# Fitting a minibinder to recombination endonuclease VII

This site on recombination endonuclease VII poses a mixed chemical problem. Methionine, leucine and tyrosine side chains lie among aspartates and arginines, next to loops with exposed backbone. Any binder that covers the nonpolar groups also displaces water from their polar neighbours and must make up for that loss.

Target sequence: MTPQFQTCSGCLKNKPTGHFHRNPSKRLGIERQCRDCAADRKLRGRYGINRDRYMQLLDDQGGVCAICETDDAALVVDHQHGGTGQVRGLLCHGCNTGLGLLKDDPATLHRAAEYLESRSQAA

Starting binder, with three helices and 63 residues: SPARLFERHAKQLRGLIPPDIFYEYLLASIERRFGGYDRLSRADRDAFERTYREFAEDWERAQ

Here is the predicted structure of the unmutated complex.
Amino acid sequence: MTPQFQTCSGCLKNKPTGHFHRNPSKRLGIERQCRDCAADRKLRGRYGINRDRYMQLLDDQGGVCAICETDDAALVVDHQHGGTGQVRGLLCHGCNTGLGLLKDDPATLHRAAEYLESRSQAA
Amino acid sequence: SPARLFERHAKQLRGLIPPDIFYEYLLASIERRFGGYDRLSRADRDAFERTYREFAEDWERAQ
Repeated sequence: MTPQFQTCSGCLKNKPTGHFHRNPSKRLGIERQCRDCAADRKLRGRYGINRDRYMQLLDDQGGVCAICETDDAALVVDHQHGGTGQVRGLLCHGCNTGLGLLKDDPATLHRAAEYLESRSQAA
Repeated sequence: SPARLFERHAKQLRGLIPPDIFYEYLLASIERRFGGYDRLSRADRDAFERTYREFAEDWERAQ
């Protein structure tokens, strides 16, 4: 017998049972965490920040990579190295890796840009 | 454009959040960026509803 409400083990709010995924292995046939907490846990596991923070960054950037503006790739969380590991924004894999390969150094990044401009054919 | 914004957000959030959270998220973004749902063109409102429907279908398929 499934109750009409269950307290979510994640957020501790009492919610209608429709807010929980079915899980036949559980005593009541539904998950103990509500759909919202389950989604947040999945996002935390994938990106290392909570759902609301990821969504805020995504909206601030208009749904694109903060550097190359691609909308054609998954966006990962970019952290500042050292200190508190502050989140800087959302980047595609290529831009995130590229910053790291150039040691997160703005002077090096600027010199790389100048190199391309001075030595490349018209692109 | 509002329609591209909806598609971008759906692409990044697909599989990560439930449809009801996505719906409210898009409405908040529409309010902030475009002044509200009622300020959208008919085409952009249709794009919003189509994007939401597809997001919800993908979510159910992934469960």

All structures and binding outcomes here come from computational prediction rather than measurement. Each variant makes one replacement in the template, the best design so far, and is judged against it.

## W to Y at position 59

Tyrosine at binder position 59 is predicted to be tolerated. The tryptophan in helix 3 rests against target H21, whereas the smaller ring only grazes target R35. The H21 contact appears to contribute little, and the template is unchanged.

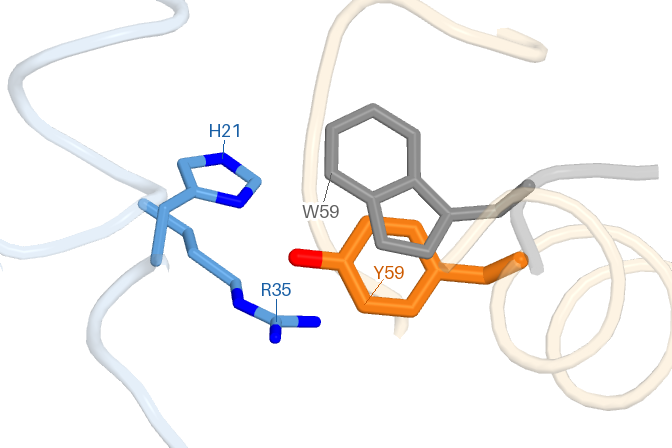
W to Y at position 59, with the old side chain gray, the new one orange, and target H21 and R35 blue. The close-ups each come from a single predicted structure, whose polar contacts are dashed; the text goes by what most predictions agree on, which may be fewer bonds.

## Q to T at position 12

Predicted affinity is much lower with threonine at position 12. From helix 1, the glutamine contacts target L58, A74 and L75 and hydrogen bonds to the backbone of A73 and L75. The variant cannot be placed reliably on the target. Threonine is probably too short to make these bonds, and its branching suits a helix poorly.

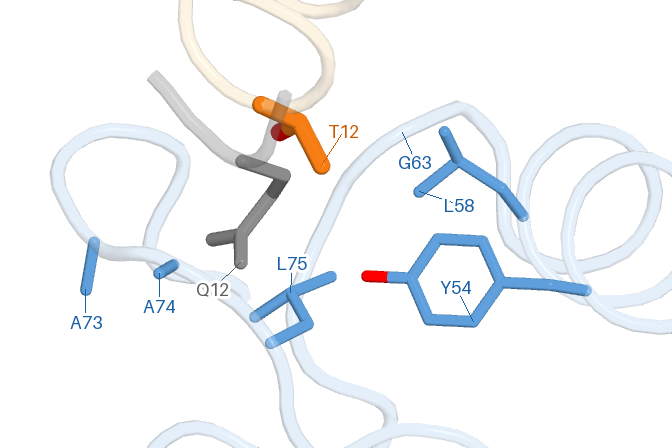
Q to T at position 12, with target L58, A73, A74 and L75.

## Q to Y at position 12

Tyrosine at position 12 is predicted to be damaging. Its binding arrangement is uncertain, so no new contacts can be described. A rigid ring presumably cannot reproduce the way an amide meets the target backbone. The template keeps glutamine.

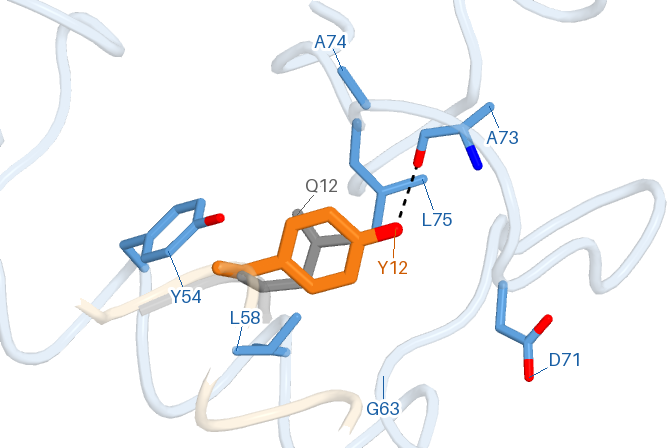
Q to Y at position 12, with target Y54, L58, D71 and L75.

## Q to N at position 12

Asparagine at position 12 is predicted to be advantageous, and this variant becomes the template. It keeps the contacts with target L58 and L75, including the L75 backbone bond, but gives up A73 and A74. Binder R8 gains a hydrogen bond to the target G62 backbone and binder H9 meets target D59, while binder K11 loses its salt bridge to target D72. The shorter amide may let helix 1 settle more favourably.

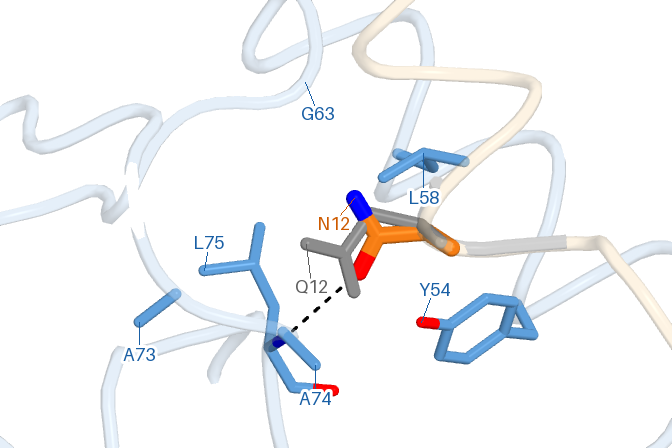
Q to N at position 12, with target L58, A73, A74 and L75.

## L to G at position 13

Glycine at position 13 lowers predicted affinity sharply. The leucine lies against target Y54, M55 and L58, and without it no dependable complex emerges. Glycine removes nonpolar surface and tends to loosen a helix, and either effect could be responsible.

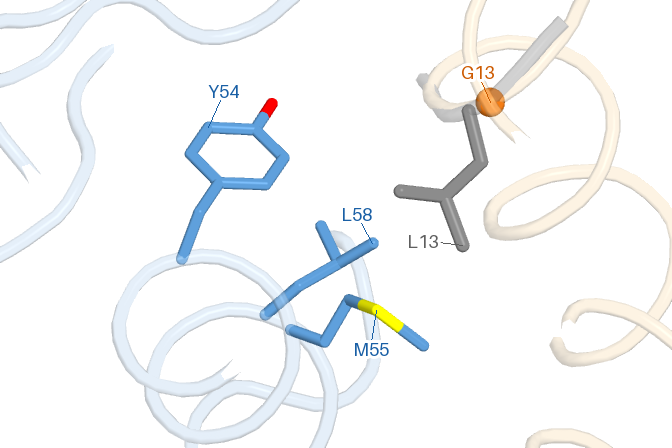
L to G at position 13, with the variant overlaid on the template's pose beside target Y54, M55 and L58.

## H to K at position 9

With lysine at position 9, predicted affinity is essentially unchanged. Both side chains reach from helix 1 to target L58 and D59, and the hydrogen bond to D59 becomes a salt bridge. Binder N12 also gains a hydrogen bond to target Y54. The new charge pair may only repay the bond it replaces. Histidine stays.

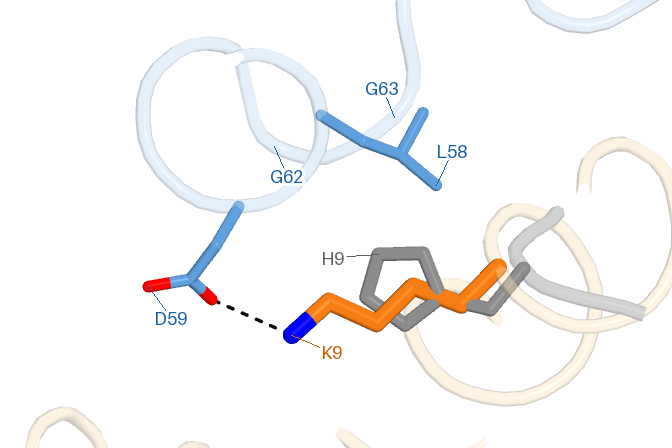
H to K at position 9, with target L58 and D59.

## Y to K at position 25

Lysine at position 25 is predicted to be severely damaging. The tyrosine in helix 2 covers target M55 and D59 and hydrogen bonds to their backbone. Lysine still touches M55 and forms a salt bridge with target D52, but the backbone bonds disappear, as do the contacts of binder H9 with target D59. The ion pair seems a poor exchange for the ring and its hydroxyl.

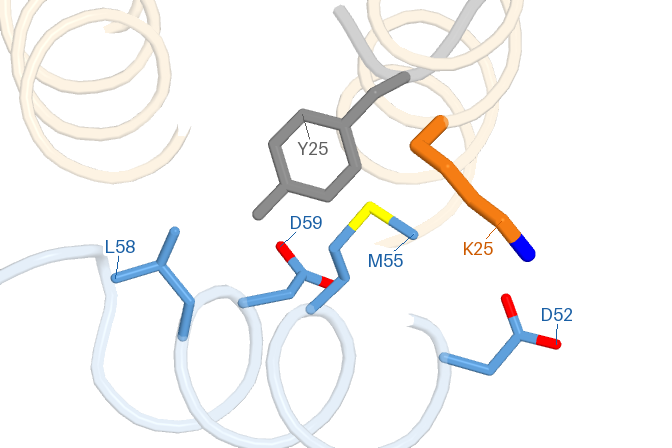
Y to K at position 25, with target D52, M55 and D59.

## P to S at position 18

Predicted affinity is higher with serine at position 18, and the replacement enters the template. The proline, in the loop after helix 1, only skims target D36, A39 and R51. Serine hydrogen bonds to D36 through its own backbone, plausibly because it has the amide hydrogen that proline lacks. Target R35 meanwhile trades a bond with binder Q63 for one with the backbone of binder W59.

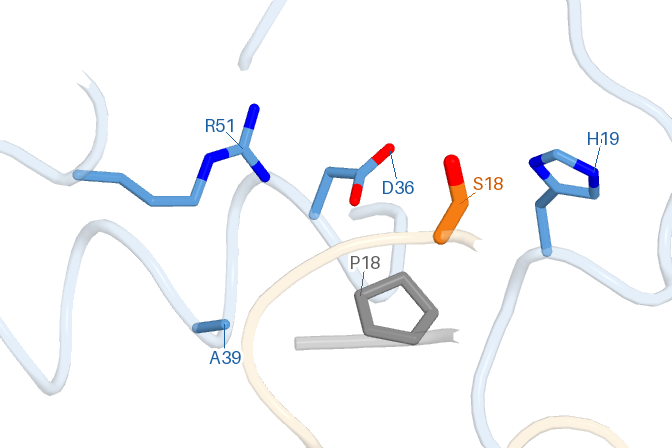
P to S at position 18, with target D36, A39 and R51.

## S to K at position 18

Lysine at position 18 gives lower predicted affinity. The backbone bond to target D36 dwindles to a marginal contact, and binder W59 loses its bond to target R35, although binder N12 gains one to target Y54. Lysine also has a backbone amide hydrogen, so the small size or hydroxyl of serine probably matters too.

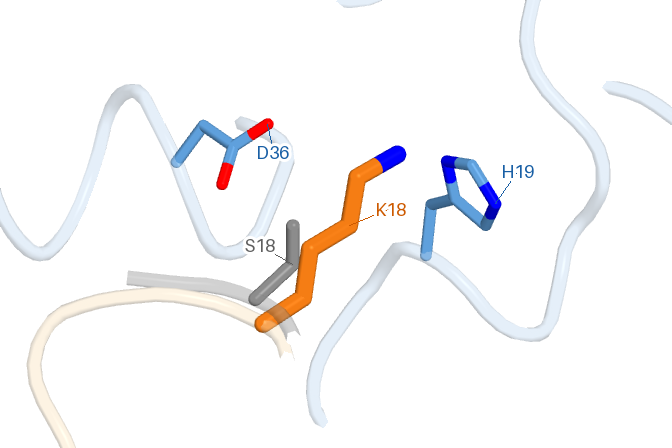
S to K at position 18, with target H19 and D36.

## H to F at position 9

Phenylalanine at position 9 is predicted to be tolerated and is not carried forward. The ring keeps contact with target L58 and D59 and extends to G63, but cannot hydrogen bond to D59. Binder L13 also loses touch with target M55. The added contact may roughly offset these losses.

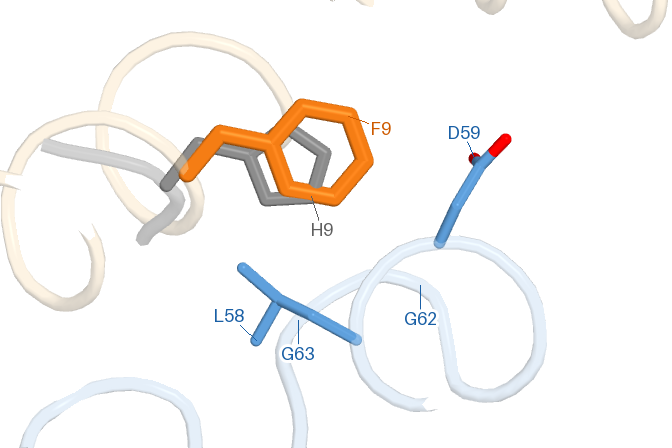
H to F at position 9, with target L58, D59 and G63.

## K to R at position 11

Arginine at position 11 leaves predicted affinity about level. Like lysine, it hydrogen bonds from helix 1 to the backbone of target D71, and it also leans on D72 and A73. That extra surface appears to add little, and lysine remains.

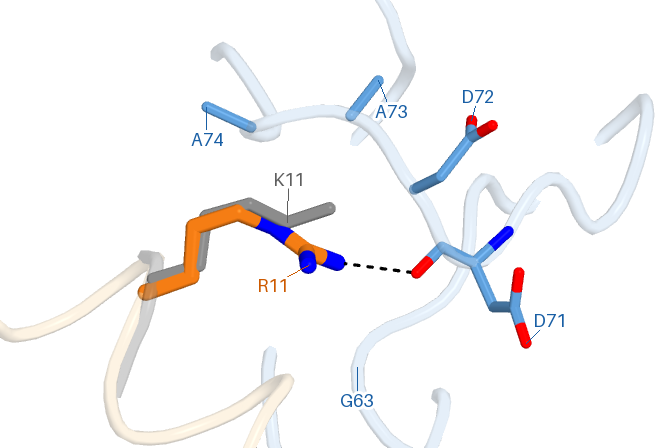
K to R at position 11, with target D71, D72 and A73.

## N to Q at position 12

Restoring glutamine at position 12 is predicted to be damaging. It adds a bond to the target A73 backbone and packing against L75, while binder K11 and I21 gain contacts with target D72 and M55, respectively. However, binder R8 loses its hydrogen bond to target G62, and binder H9 its bond to target D59. The longer amide seems to gain local contacts at its neighbours' expense.

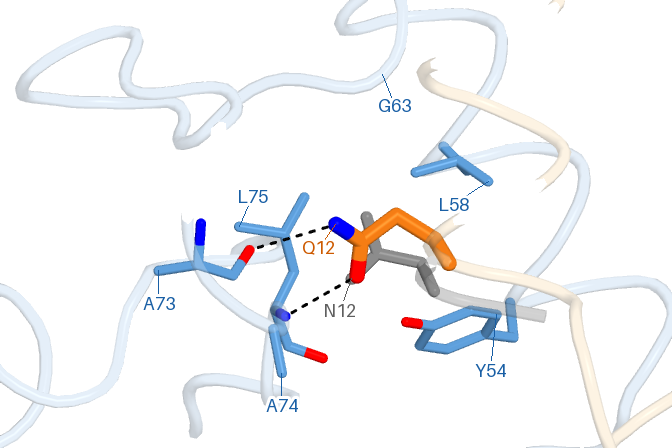
N to Q at position 12, with target L58, A73 and L75.

## I to A at position 17

Alanine at position 17 raises predicted affinity and is carried into the template. The isoleucine in the binder loop presses against target R51 and M55, whereas alanine merely brushes D36 and R51. Binder I21 now reaches target M55, and the backbone of binder Q63 bonds to target H21. Removing bulk may allow the surrounding interface to fit better.

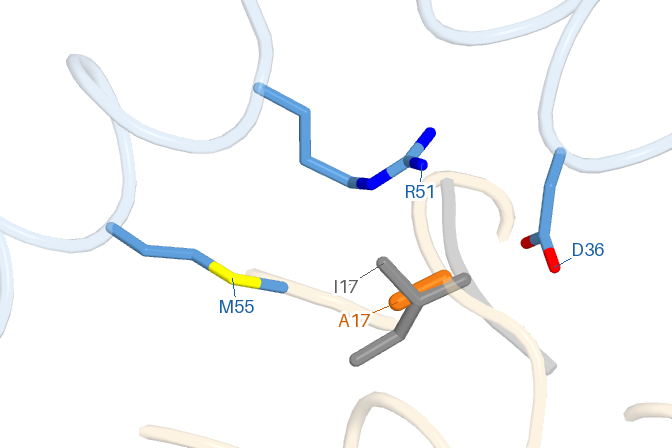
I to A at position 17, with target D36, R51 and M55.

## H to I at position 9

Predicted affinity is lower with isoleucine at position 9. It touches target L58 but not D59, which also loses its hydrogen bond from binder S29. Binder K11 shifts its bond from the backbone of target D71 to that of D72 and meets A74. Histidine, lysine and phenylalanine all reach D59, suggesting that the short, branched shape is the difficulty.

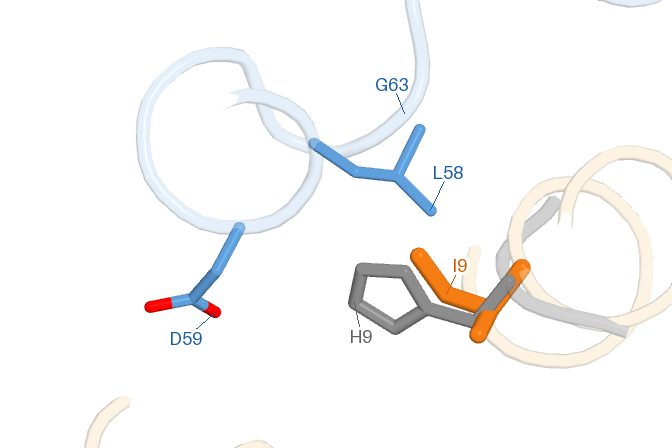
H to I at position 9, with target L58, D59 and G63.

## R to N at position 33

Asparagine at position 33 is predicted to be tolerated. The arginine in helix 2 makes a salt bridge with target D59 and bonds to its backbone, while asparagine offers D59 a neutral hydrogen bond. Charge seems dispensable here, though the template retains arginine.

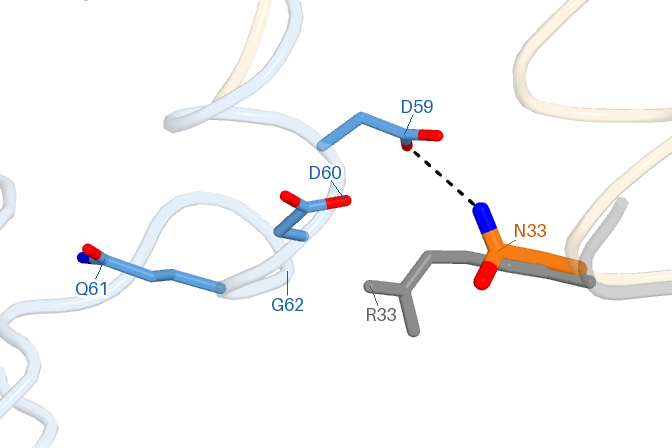
R to N at position 33, with target D59 and D60.

## R to F at position 8

Phenylalanine at position 8 is predicted to be strongly damaging. Like arginine, it lies along target G63, V64 and D71, but it forms neither the D71 salt bridge nor the G62 backbone bond. Binder H9 also parts from target D59, and binder Q63 loses its bond to target H21. Covering this acidic loop is apparently not enough.

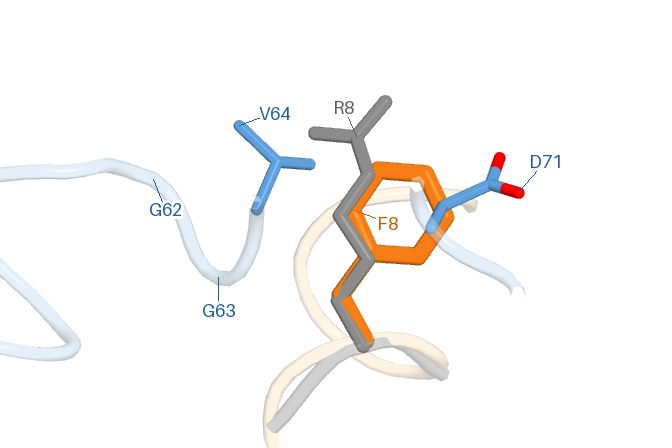
R to F at position 8, with target G62, G63, V64 and D71.

## R to H at position 8

With histidine at position 8, predicted affinity is far lower. It covers the same target residues and hydrogen bonds to D71, yet lacks the salt bridge and the G62 bond. Binder I21 gains contact with target R51, while binder H9 loses target D59. A short, mostly neutral side chain probably cannot span the loop as arginine does.

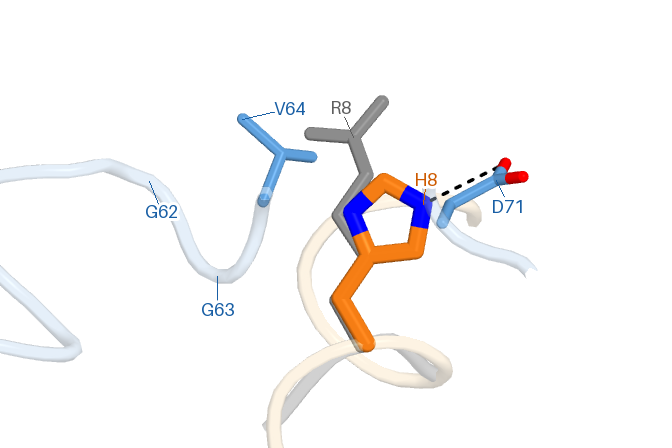
R to H at position 8, with target G62, G63, V64 and D71.

## Q to S at position 63

Serine at position 63 lowers predicted affinity. In this template, the terminal glutamine contacts target G18 and R22, hydrogen bonds to R22 and the backbone of T17 and F20, and engages H21 and R22 through its own backbone. Serine scarcely reaches target G18 and R35, suggesting that the longer amide holds the chain end in place.

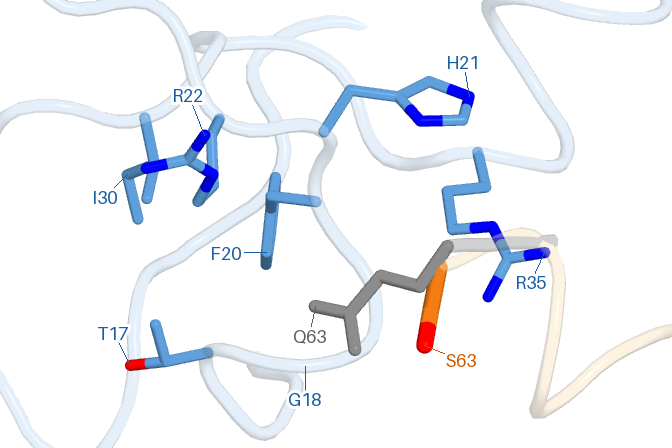
Q to S at position 63, with target T17, G18, F20, H21, R22 and R35.

## Y to E at position 25

Glutamate at position 25 is predicted to be very damaging. Tyrosine spans target M55 and D59 and bonds to the M55 backbone, whereas the variant has no well-defined position on the target. Losing the ring probably hurts, as with lysine, and repulsion from target D52 and D59 may add to the cost.

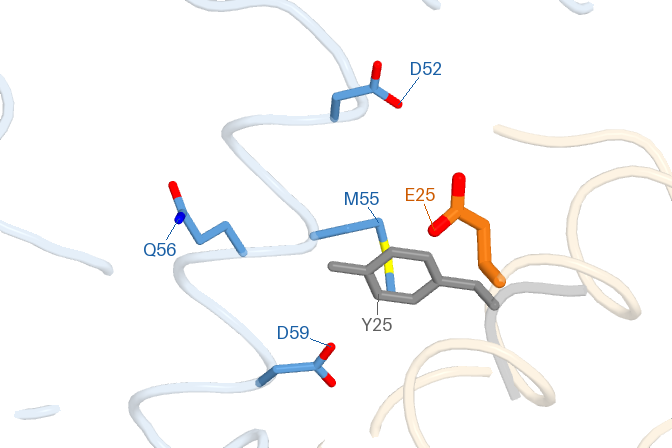
Y to E at position 25, with target D52, M55, Q56 and D59.

## The final design and what the target favours

The best design combines Q to N at position 12, I to A at position 17 and P to S at position 18. Its predicted affinity is much higher than that of the starting binder, and its interface is modelled with confidence.

Final sequence: SPARLFERHAKNLRGLASPDIFYEYLLASIERRFGGYDRLSRADRDAFERTYREFAEDWERAQ

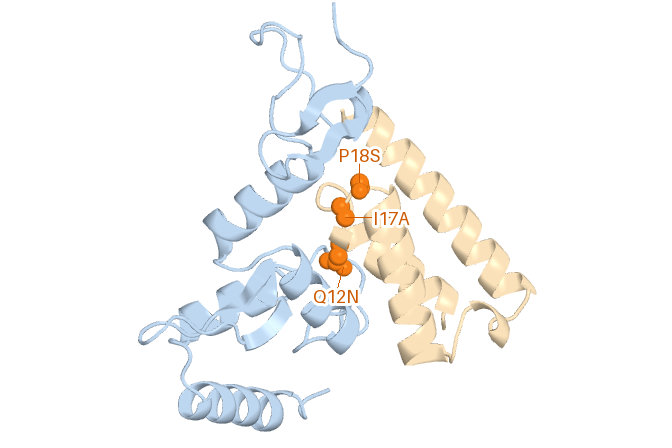
The final complex, with the target pale blue, the binder pale orange, and side chains that differ from the start as orange spheres.

The predictions favour a nonpolar centre, with binder L13 and Y25 covering the target helix around M55. Beside it, they favour arginine at position 8 to link target D71 with the G62 backbone, and asparagine at position 12 to meet the target L75 backbone. The binder loop does best with small residues, alanine at 17 and a serine at 18 that bonds to target D36. Glutamine is preferred to serine at position 63, against target T17 to R22.

There is more freedom at binder positions 9, 11, 33 and 59, although none of the replacements tried there improves predicted affinity. The predictions argue against glycine at 13, a charged residue in place of Y25, a ring in place of R8, threonine or tyrosine at 12, isoleucine at 9 and lysine at 18. Across this site, they favour side chains whose length and chemistry preserve their neighbours' interactions as well as their own.